# Changes to a minibinder against aminodeoxychorismate lyase

The target was aminodeoxychorismate lyase from Ornithinimicrobiaceae.

Target sequence: MDTSSSLTAAGGLSAVRVWVDGALVGPEGSVPALDHGITVGDGVFETCKVVDGEVFALTRHHDRMDRSLAALGLEPLDRDRVGEGIAAVLAEGGMPFGRLRYTVTAGLGPLGSDRVPGAATYVVTAVEQDPIPATTSALVVPWVRNERGALTGVKSTSYAENVVALAAAKARGHSEAILANTAGMLCEGTGTNVFVVTGDTVRTPGLGSGPLAGVTRGLVVEWLREDGVDVVEEALPLSVLGEADEIWLSSSIRDITALHRLDVHDPVLLTSGQELAVPGLTPRDLGGQPGPMAQRALRVFAERAARTLDP

Starting binder sequence: MKPVDDMTPEEAQQYFGQLFMDFLAEDVAGTGMTAAEAEAAFVERIAKSDPNERKAMAVWLLFSDDH

Folding the sequences together gives this model.
């Protein structure tokens, strides 16, 4: 079932609540305010789930933002300043399930020229989120994640690579693209972490394989282990996707979503002229319902999330 | 192409993806740009483009999934 609605029918971009450096932006100014955010393409950001008007796991998101800022040589997050923006965008109420994004711009010119001291801009946006489908599908793409990059694990990069990969997935009817790293090991989606299930063991790429340390990934690992599930963080060959009993995506918004289908991209020609292909995988159907371990994981996650908003 | 305001978020994301792919083919291919340089050039180009294209980028930024 398609639960998406048009931007106009869902209130459009005017339904996005926007705060920029101390001020909410009115509905007629929402596009120009988002233009302001767009022009700061080397900023760092966090996307958080909103549950009943409150941000889930906010401290973990703040801690990750600090790591991202430090990696770029930027000053630590001003938590009072961003907290003001978060409170402002949520003050209207009426957000039982939403997404909140906060961005700290670096105040840089194009291509990372000299920074202007004190030029950082804080942008907070929030919008109601449509329900997440019980299952989804993903495309394995031939482009790779560089696990050895200076900014590997930082949310300030991969915009262009994510756009290419995600566009390929969306064009083929999938919600996400999955990438290997340069060593042929399973890495992550463009905006998700990946889990695989073999028997009673849940496996996810270790951080050495180059994925972002997802806030939700961390909670899934912790909470399933506390529930007695064998959860292993390790380097996984990409071929594991062909063998796994279940494959899941995790992100701040979707929590855990099992795949009903895994597809595989045709070979592509790189700008260098070299051909790149996904090795050794064929498309798979994985069932139209979450598998038994996914159902357990969803239950555990929901129960633990209900006990504390800020785990 | 219909206005982004009349698209679902998924349709707008696909439209944005196509805009970026066209930019890569037309303006980046053969230039030797890095991915970061191409991204910066694309953002600069979109800033000067019509509002419908800027809206598509905004939707992509707001509705993309995030670890």
């Amino acid at each position: 079932m398609d639960t998406s609605s048009s931007l106009t029918a869902a209130g459009g971009l005017s339904a996005v609540r926007v705060w920029v450096d101390g001020a909410l932006v009115g509905p007629e100014g929402s596009v120009p305010a988002l233009d302001h955010g767009i022009t700061v393409g080397d900023g760092v950001f966090e996307t958080c789930k909103v549950v009943d008007g409150e941000v889930f796991a906010l401290t973990r998101h703040h801690d990750r933002m600090d790591r991202s800022l430090a990696a770029l040589g930027l000053e630590p997050l001003d938590r009072d300043r961003v907290g003001e923006g978060i409170a402002a965008v949520l003050a209207e109420g009426g957000m039982p399930f939403g997404r909140l994004r906060y961005t700290v711009t670096a105040g840089l010119g194009p291509l990372g020229s000299d920074r202007v001291p004190g030029a950082a801009t804080y942008v907070v946006t929030a919008v109601e989120q449509d329900p997440i489908p019980a299952t989804t599908s993903a495309l394995v793409v031939p482009w790779v994640r560089n696990e050895r990059g200076a900014l590997t694990g930082v949310k300030s990069t991969s915009y262009a690579e994510n756009v290419v990969a995600l566009a390929a997935a969306k064009a083929r009817g999938h919600s996400e693209a999955i990438l290997a790293n340069t060593a042929g090991m399973l890495c992550e989606g463009t905006g998700t972490n990946v889990f695989v299930v073999t028997g009673d063991t849940v496996r996810t790429p270790g951080l050495g394989s180059g994925p972002l340390a997802g806030v939700t990934r961390g909670l899934v690992v912790e909470w399933l282990r506390e529930d007695g599930v064998d959860v292993v963080e390790e380097a996984l060959p990409l071929s594991v996707l062909g063998e796994a009993d279940e494959i899941w995506l995790s992100s701040s918004i979707r929590d855990i979503t099992a795949l009903h289908r895994l597809d595989v991209h045709d070979p592509v020609l790189l700008t260098s002229g070299q051909e790149l292909a996904v090795p050794g995988l064929t498309p798979r159907d994985l069932g139209g319902q979450p598998g038994p371990m996914a159902q357990r994981a969803l239950r555990v996650f929901a129960e633990r999330a209900a006990r504390t908003l800020d785990p | 192409m219909k206005p982004v305001d009349d698209m679902t978020p998924e349709e707008a994301q696909q439209y944005f993806g196509q805009l970026f792919m066209d930019f890569l083919a037309e303006d980046v291919a053969g230039t030797g740009m890095t991915a970061a340089e191409a991204e910066a050039a694309f953002v600069e180009r979109i800033a000067k483009s019509d509002p419908n294209e800027r809206k598509a980028m905004a939707v992509w930024l707001l509705f993309s999934d995030d670890h």

The structures and binding effects described here were all computed, and none was measured.

## 1. Mutant L62E

The binder was altered by L62E, and its predicted grip on the target loosened greatly. Leu62, in the binder's third helix, had packed against target Val16, Leu34 and Thr125, with a backbone hydrogen bond to Arg99. Glutamate gave no reliable pose, probably because this largely nonpolar patch could not accommodate a charge. The starting design remained the reference.

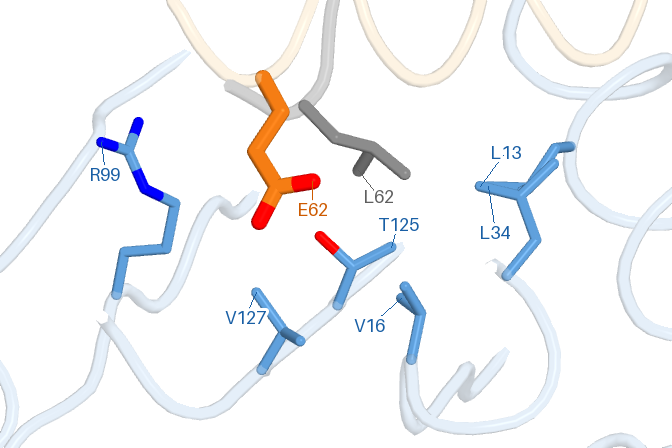
L62E laid onto the reference pose, with the old side chain gray, the new one orange and target residues, including Val16, Leu34 and Thr125, blue. Dashes in these pictures mark polar contacts in a single prediction; the text goes by what most predictions agree on, which may be fewer bonds.

## 2. Mutant F63R

Once the binder acquired F63R, the complex was predicted to be far less stable. Binder Phe63 had rested against target Leu7 and Val127, its backbone bonded to Arg99. The mutant could not be placed with confidence and was dropped. Arginine presumably spoiled the hydrophobic packing while bringing a like charge toward target Arg99.

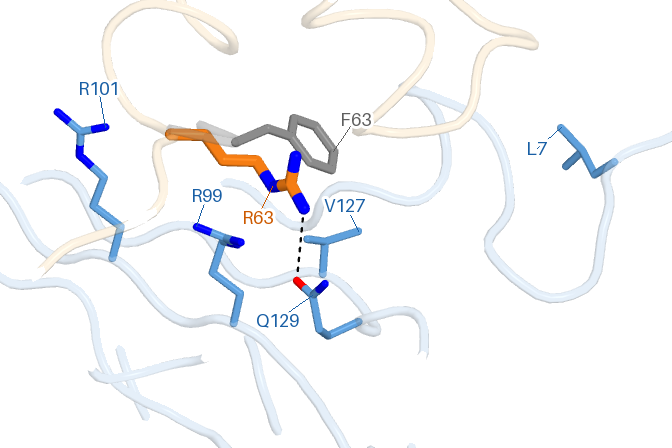
F63R with target Leu7, Arg99 and Val127.

## 3. Mutant A47R

The sequence containing A47R bound the target about as tightly as before in the prediction. Ala47, in the binder's second helix, had no stable contact, whereas arginine reached target Thr39. The pose shifted: binder Asp65 gained contacts with target Phe45 and Lys155, but the binder's N-terminal segment lost contacts with target Ser5 and Leu7. These effects may have cancelled, and the change was not kept.

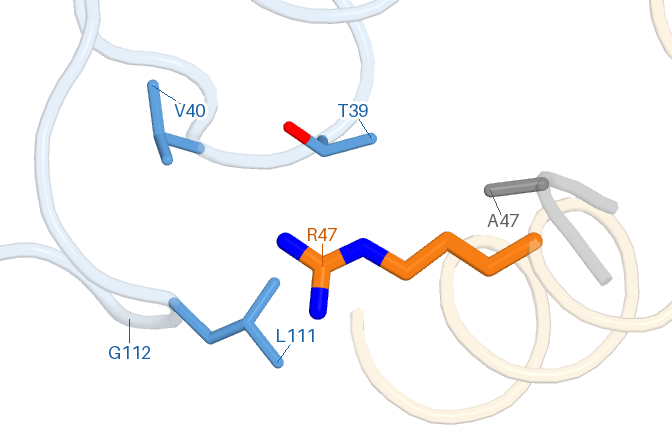
A47R with target Thr39, Val40 and Leu111.

## 4. Mutant E10Q

In this model, E10Q appeared to leave the binder neither better nor worse at binding. Glu10, in the binder's first helix, had only grazed target Lys170, and glutamine made no lasting contact. So peripheral a charge seemed to contribute little, and the reference stood.

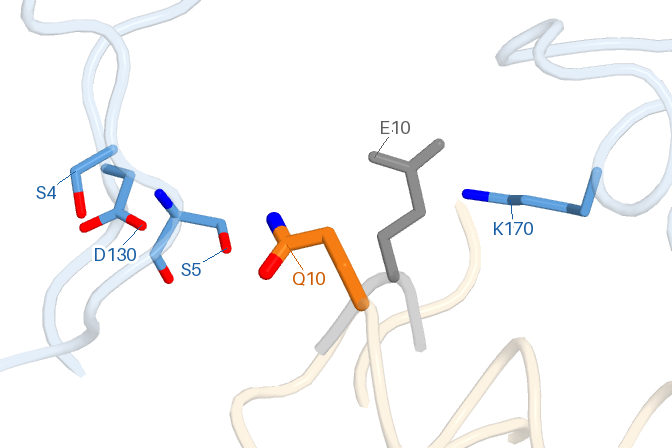
E10Q with target Ser4, Ser5, Asp130 and Lys170.

## 5. Mutant S64V

The binder was given S64V, which loosened its predicted hold. Ser64, in the tail after the binder's third helix, had hydrogen-bonded to target Arg99 through its backbone. Valine could in principle do the same, so that contact did not explain the loss, and the mutant had no dependable pose to inspect. Its branched side chain may have disfavored the tail's bound conformation. Serine stayed.

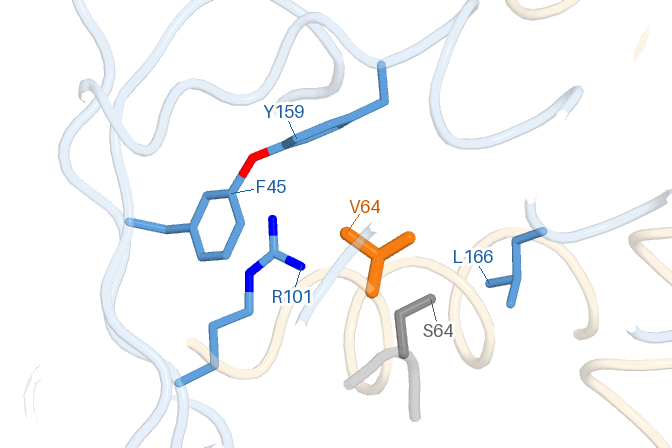
S64V with target Phe45, Arg101, Tyr159 and Leu166.

## 6. Mutant F42Y

With F42Y in the binder, the complex was expected to be less stable. Phe42, in the binder's second helix, had merely brushed target Tyr159, and the mutant's placement was uncertain. That faint contact offered little explanation, although the added hydroxyl might have disturbed the binder's own packing. The change was discarded.

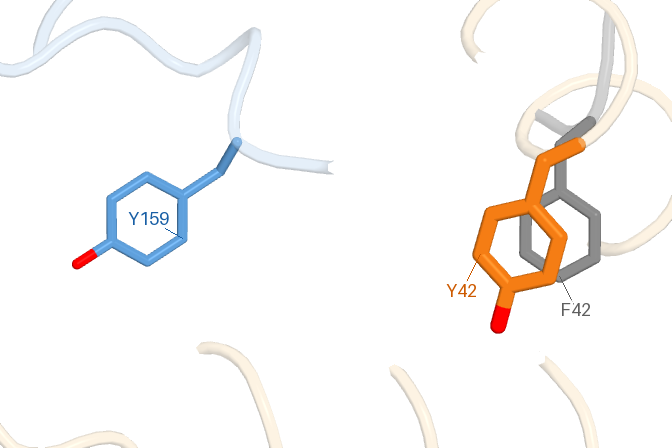
F42Y with target Tyr159.

## 7. Mutant W60F

The sequence containing W60F was predicted to bind more tightly. Trp60, in the binder's third helix, had lain against target Tyr159, Asn162, Val163 and Leu166. Phenylalanine sat farther along that target helix, against Leu166, Ala167 and Lys170.

Elsewhere, binder Asp65 gained packing with target Ser251 but approached the like charge of Glu176. Binder Phe16 lost target Val163, and binder Leu62 lost target Leu34 and Thr125. The smaller ring may have fitted the helix surface well enough to outweigh those losses. This mutant became the reference.

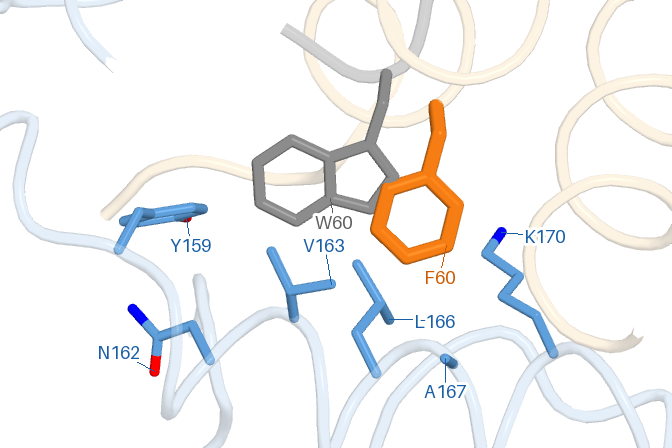
W60F with target Tyr159, Val163, Leu166, Ala167 and Lys170.

## 8. Mutant L62E

Modelled on the new reference, L62E appeared to leave the binder much worse at binding. Binder Leu62 now packed only against target Val16 and kept its backbone bond to Arg99, yet glutamate again yielded no trustworthy pose. Even with less packing to lose, the site apparently remained a poor place for a carboxylate. Leucine was retained.

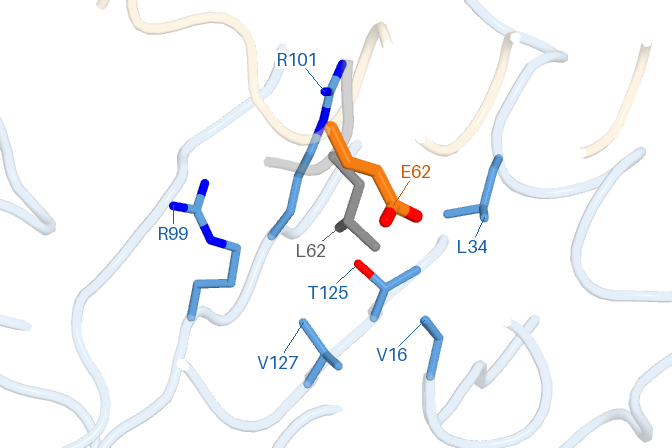
L62E laid onto the reference pose, with target Val16, Leu34 and Arg99.

## 9. Mutant A58I

The binder was altered by A58I, and its predicted grip tightened. Ala58, in the binder's third helix, had no persistent target contact in the reference. Isoleucine reached target Leu13, Leu34 and Asp35, suggesting that it filled a mostly hydrophobic gap too deep for a methyl group. Binder Leu62 also picked up target Ile38. Binder Asp5 and Asp6 lost hydrogen bonds to target Thr8, with Asp5 settling against target Gly12 instead. A58I joined W60F in the reference.

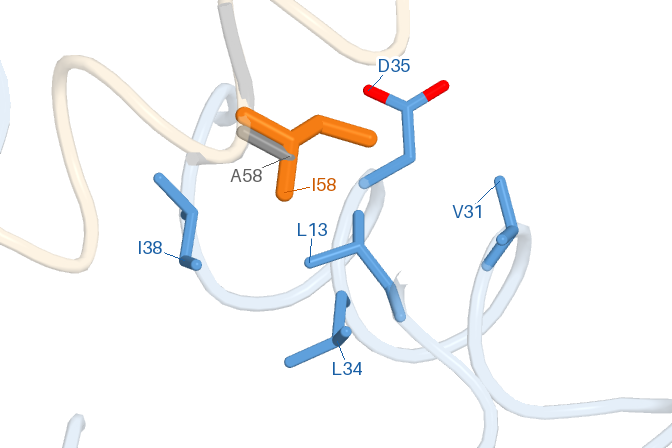
A58I with target Leu13, Leu34, Asp35 and Ile38.

## 10. Mutant G17A

When the binder acquired G17A, the computed complex was about as stable as before. Gly17, in the binder's first helix, had scarcely reached target Ala167 and Ala171. Alanine packed against both and against target Lys170, but the extra contact brought no evident benefit, and the change was not carried forward.

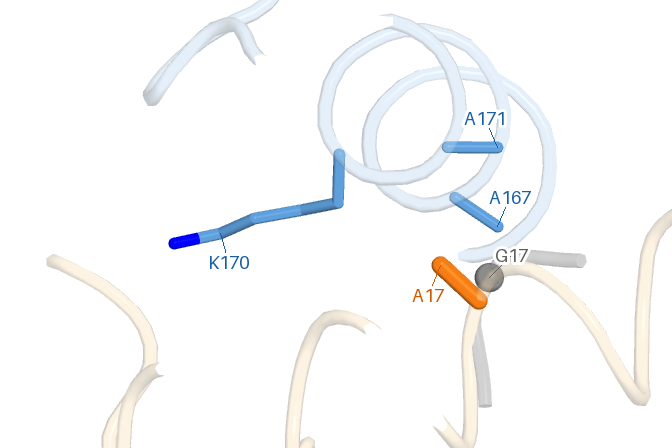
G17A with target Ala167, Lys170 and Ala171.

## 11. Mutant F63R

The sequence containing F63R, built on the current reference, was predicted to bind far more loosely. Binder Phe63 had packed against target Leu7, Arg99 and Val127, with a backbone bond to Arg99. Arginine only skimmed the site, including the target's acidic Glu128 and Asp130.

Binder Phe60 and Leu61 also lost target Val163 and Tyr159, respectively, suggesting that the ring had helped seat the third helix. New contacts from binder Gln14 and Val28 to target Ala171 and Thr271 evidently did not compensate, and the reference stood.

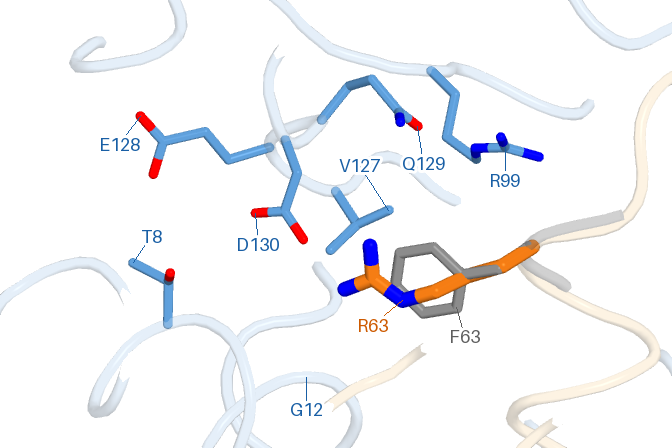
F63R with target Arg99, Val127, Glu128 and Asp130.

## 12. Mutant D65N

In this model, D65N appeared to leave the binder worse at binding. Asp65, in the binder's tail, had formed a salt bridge with target Arg254 and a hydrogen bond with Ser251. Asparagine instead bonded to target Lys155 and lay against Phe45 and Gly191.

Binder Phe16 and Glu39 gained contacts, while binder Phe20 and Met21 lost packing around target Ala167. The salt bridge was probably worth more than any relief of repulsion from nearby target Glu176. Aspartate was kept.

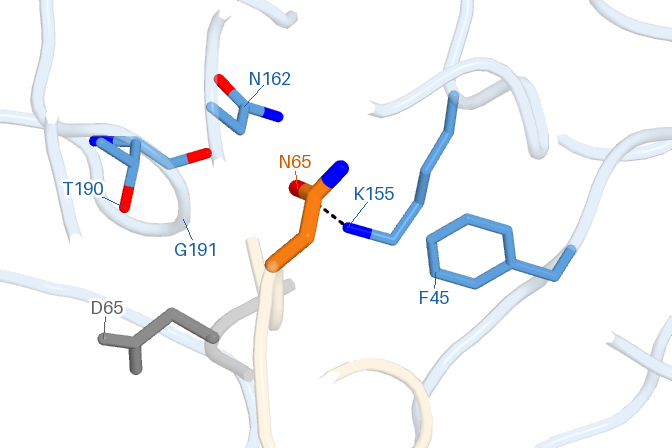
D65N with the old binder laid onto the new pose, showing target Phe45, Lys155 and Gly191.

## 13. Mutant E39W

The binder received E39W, which tightened its predicted hold. Glu39, in the binder's second helix, had packed only against target Ala160. Tryptophan kept that contact and added target Tyr159 and Val163. A broad aromatic ring plausibly suited this hydrophobic helix face better than a carboxylate did. E39W was carried into the reference alongside A58I+W60F.

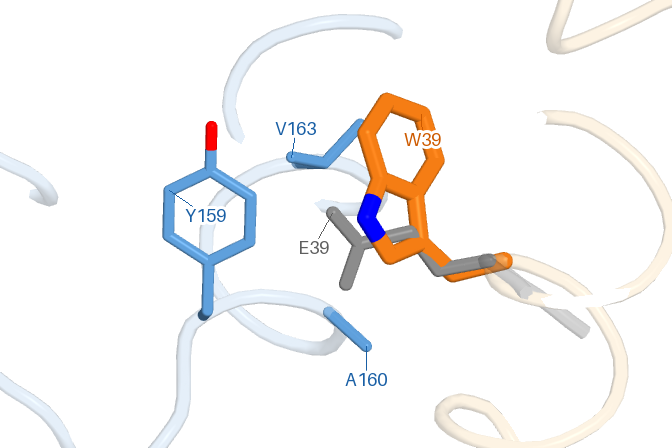
E39W with target Tyr159, Ala160 and Val163.

## 14. Mutant L61P

With L61P in the binder, the complex was expected to be much less stable. Binder Leu61 had bridged target Ile38 and Tyr159, and no convincing pose emerged for the mutant. Proline lacks both leucine's reach and the amide hydrogen used in helical bonding, so it probably cost packing and distorted the third helix. The change was rejected.

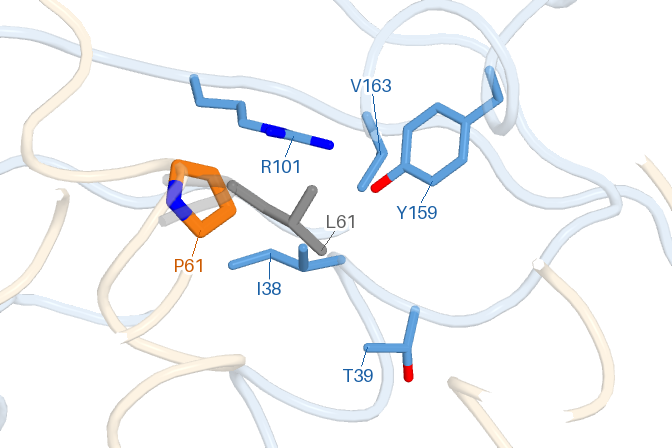
L61P laid onto the reference pose, with target Ile38, Arg101 and Tyr159.

## 15. Mutant F63S

The sequence containing F63S bound far more loosely in the prediction. Serine made a backbone hydrogen bond to target Arg99 but lost the ring's packing against target Leu7, Arg99 and Val127. New contacts near the target's N-terminus did not rescue it. Since a small neutral residue fared badly, as arginine had, loss of the hydrophobic ring was the likeliest common cause. Phenylalanine stayed.

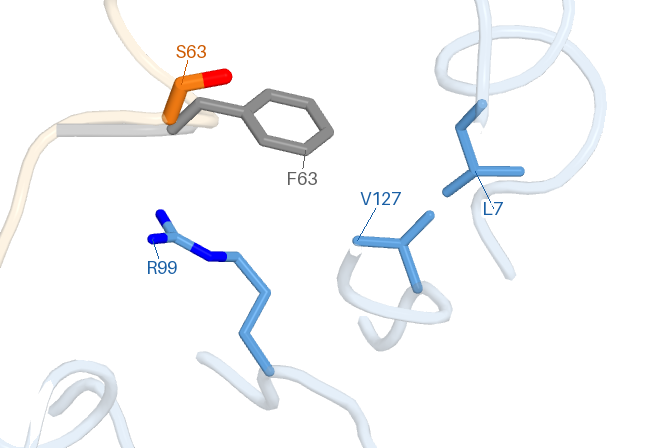
F63S with target Leu7, Arg99 and Val127.

## 16. Mutant H67N

In this model, H67N appeared to make little difference to binding. His67, the binder's C-terminal residue, had nestled among target Glu188, Gly191, Thr192, Asn193 and Leu212. Asparagine preserved most of that packing and the hydrogen bonds to target Arg64, Glu188, Gly191, Thr192 and Val215. It lost a bond to target Ser252 but added bonds to Lys155 and Asn193. Either polar side chain seemed to satisfy the pocket, and the reference kept histidine.

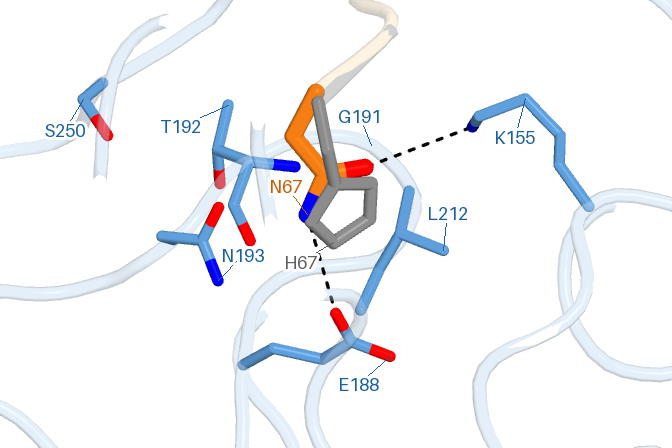
H67N with target Lys155, Glu188, Thr192 and Asn193.

## The resulting design

The best design carried E39W+A58I+W60F. It was predicted to bind far better than the starting binder, and its interface was modelled with confidence.

Final binder sequence: MKPVDDMTPEEAQQYFGQLFMDFLAEDVAGTGMTAAEAWAAFVERIAKSDPNERKAMIVFLLFSDDH

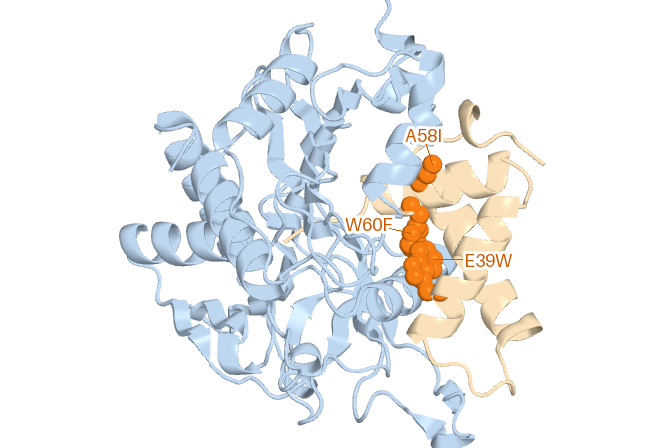
The whole final complex, with the target pale blue, the binder pale orange and the side chains changed by E39W+A58I+W60F as orange spheres.

## What this target wants from a binder

The predictions favored a hydrophobic third helix on the binder: isoleucine at 58 to reach target Leu13 and Leu34, phenylalanine rather than tryptophan at 60 against target Leu166 and Ala167, leucines at 61 and 62 around target Ile38, and phenylalanine at 63 against target Leu7 and Val127. In the second helix, they favored tryptophan at 39 over target Tyr159, Ala160 and Val163.

In the binder's tail they favored polar residues: serine over valine at 64, aspartate at 65 facing target Arg254, and histidine or asparagine at 67. Binder Asp66 paired with target Lys155, and binder Phe20, Met21 and Leu24 added packing from the first helix, but these positions were never varied.

The predictions argued against glutamate at binder position 62, arginine or serine at 63, proline at 61, tyrosine at 42 and loss of the charge at 65. Added contact alone was not enough, as positions 17 and 47 showed. Every predicted gain came from fitting a hydrophobic side chain to a largely nonpolar patch of the target.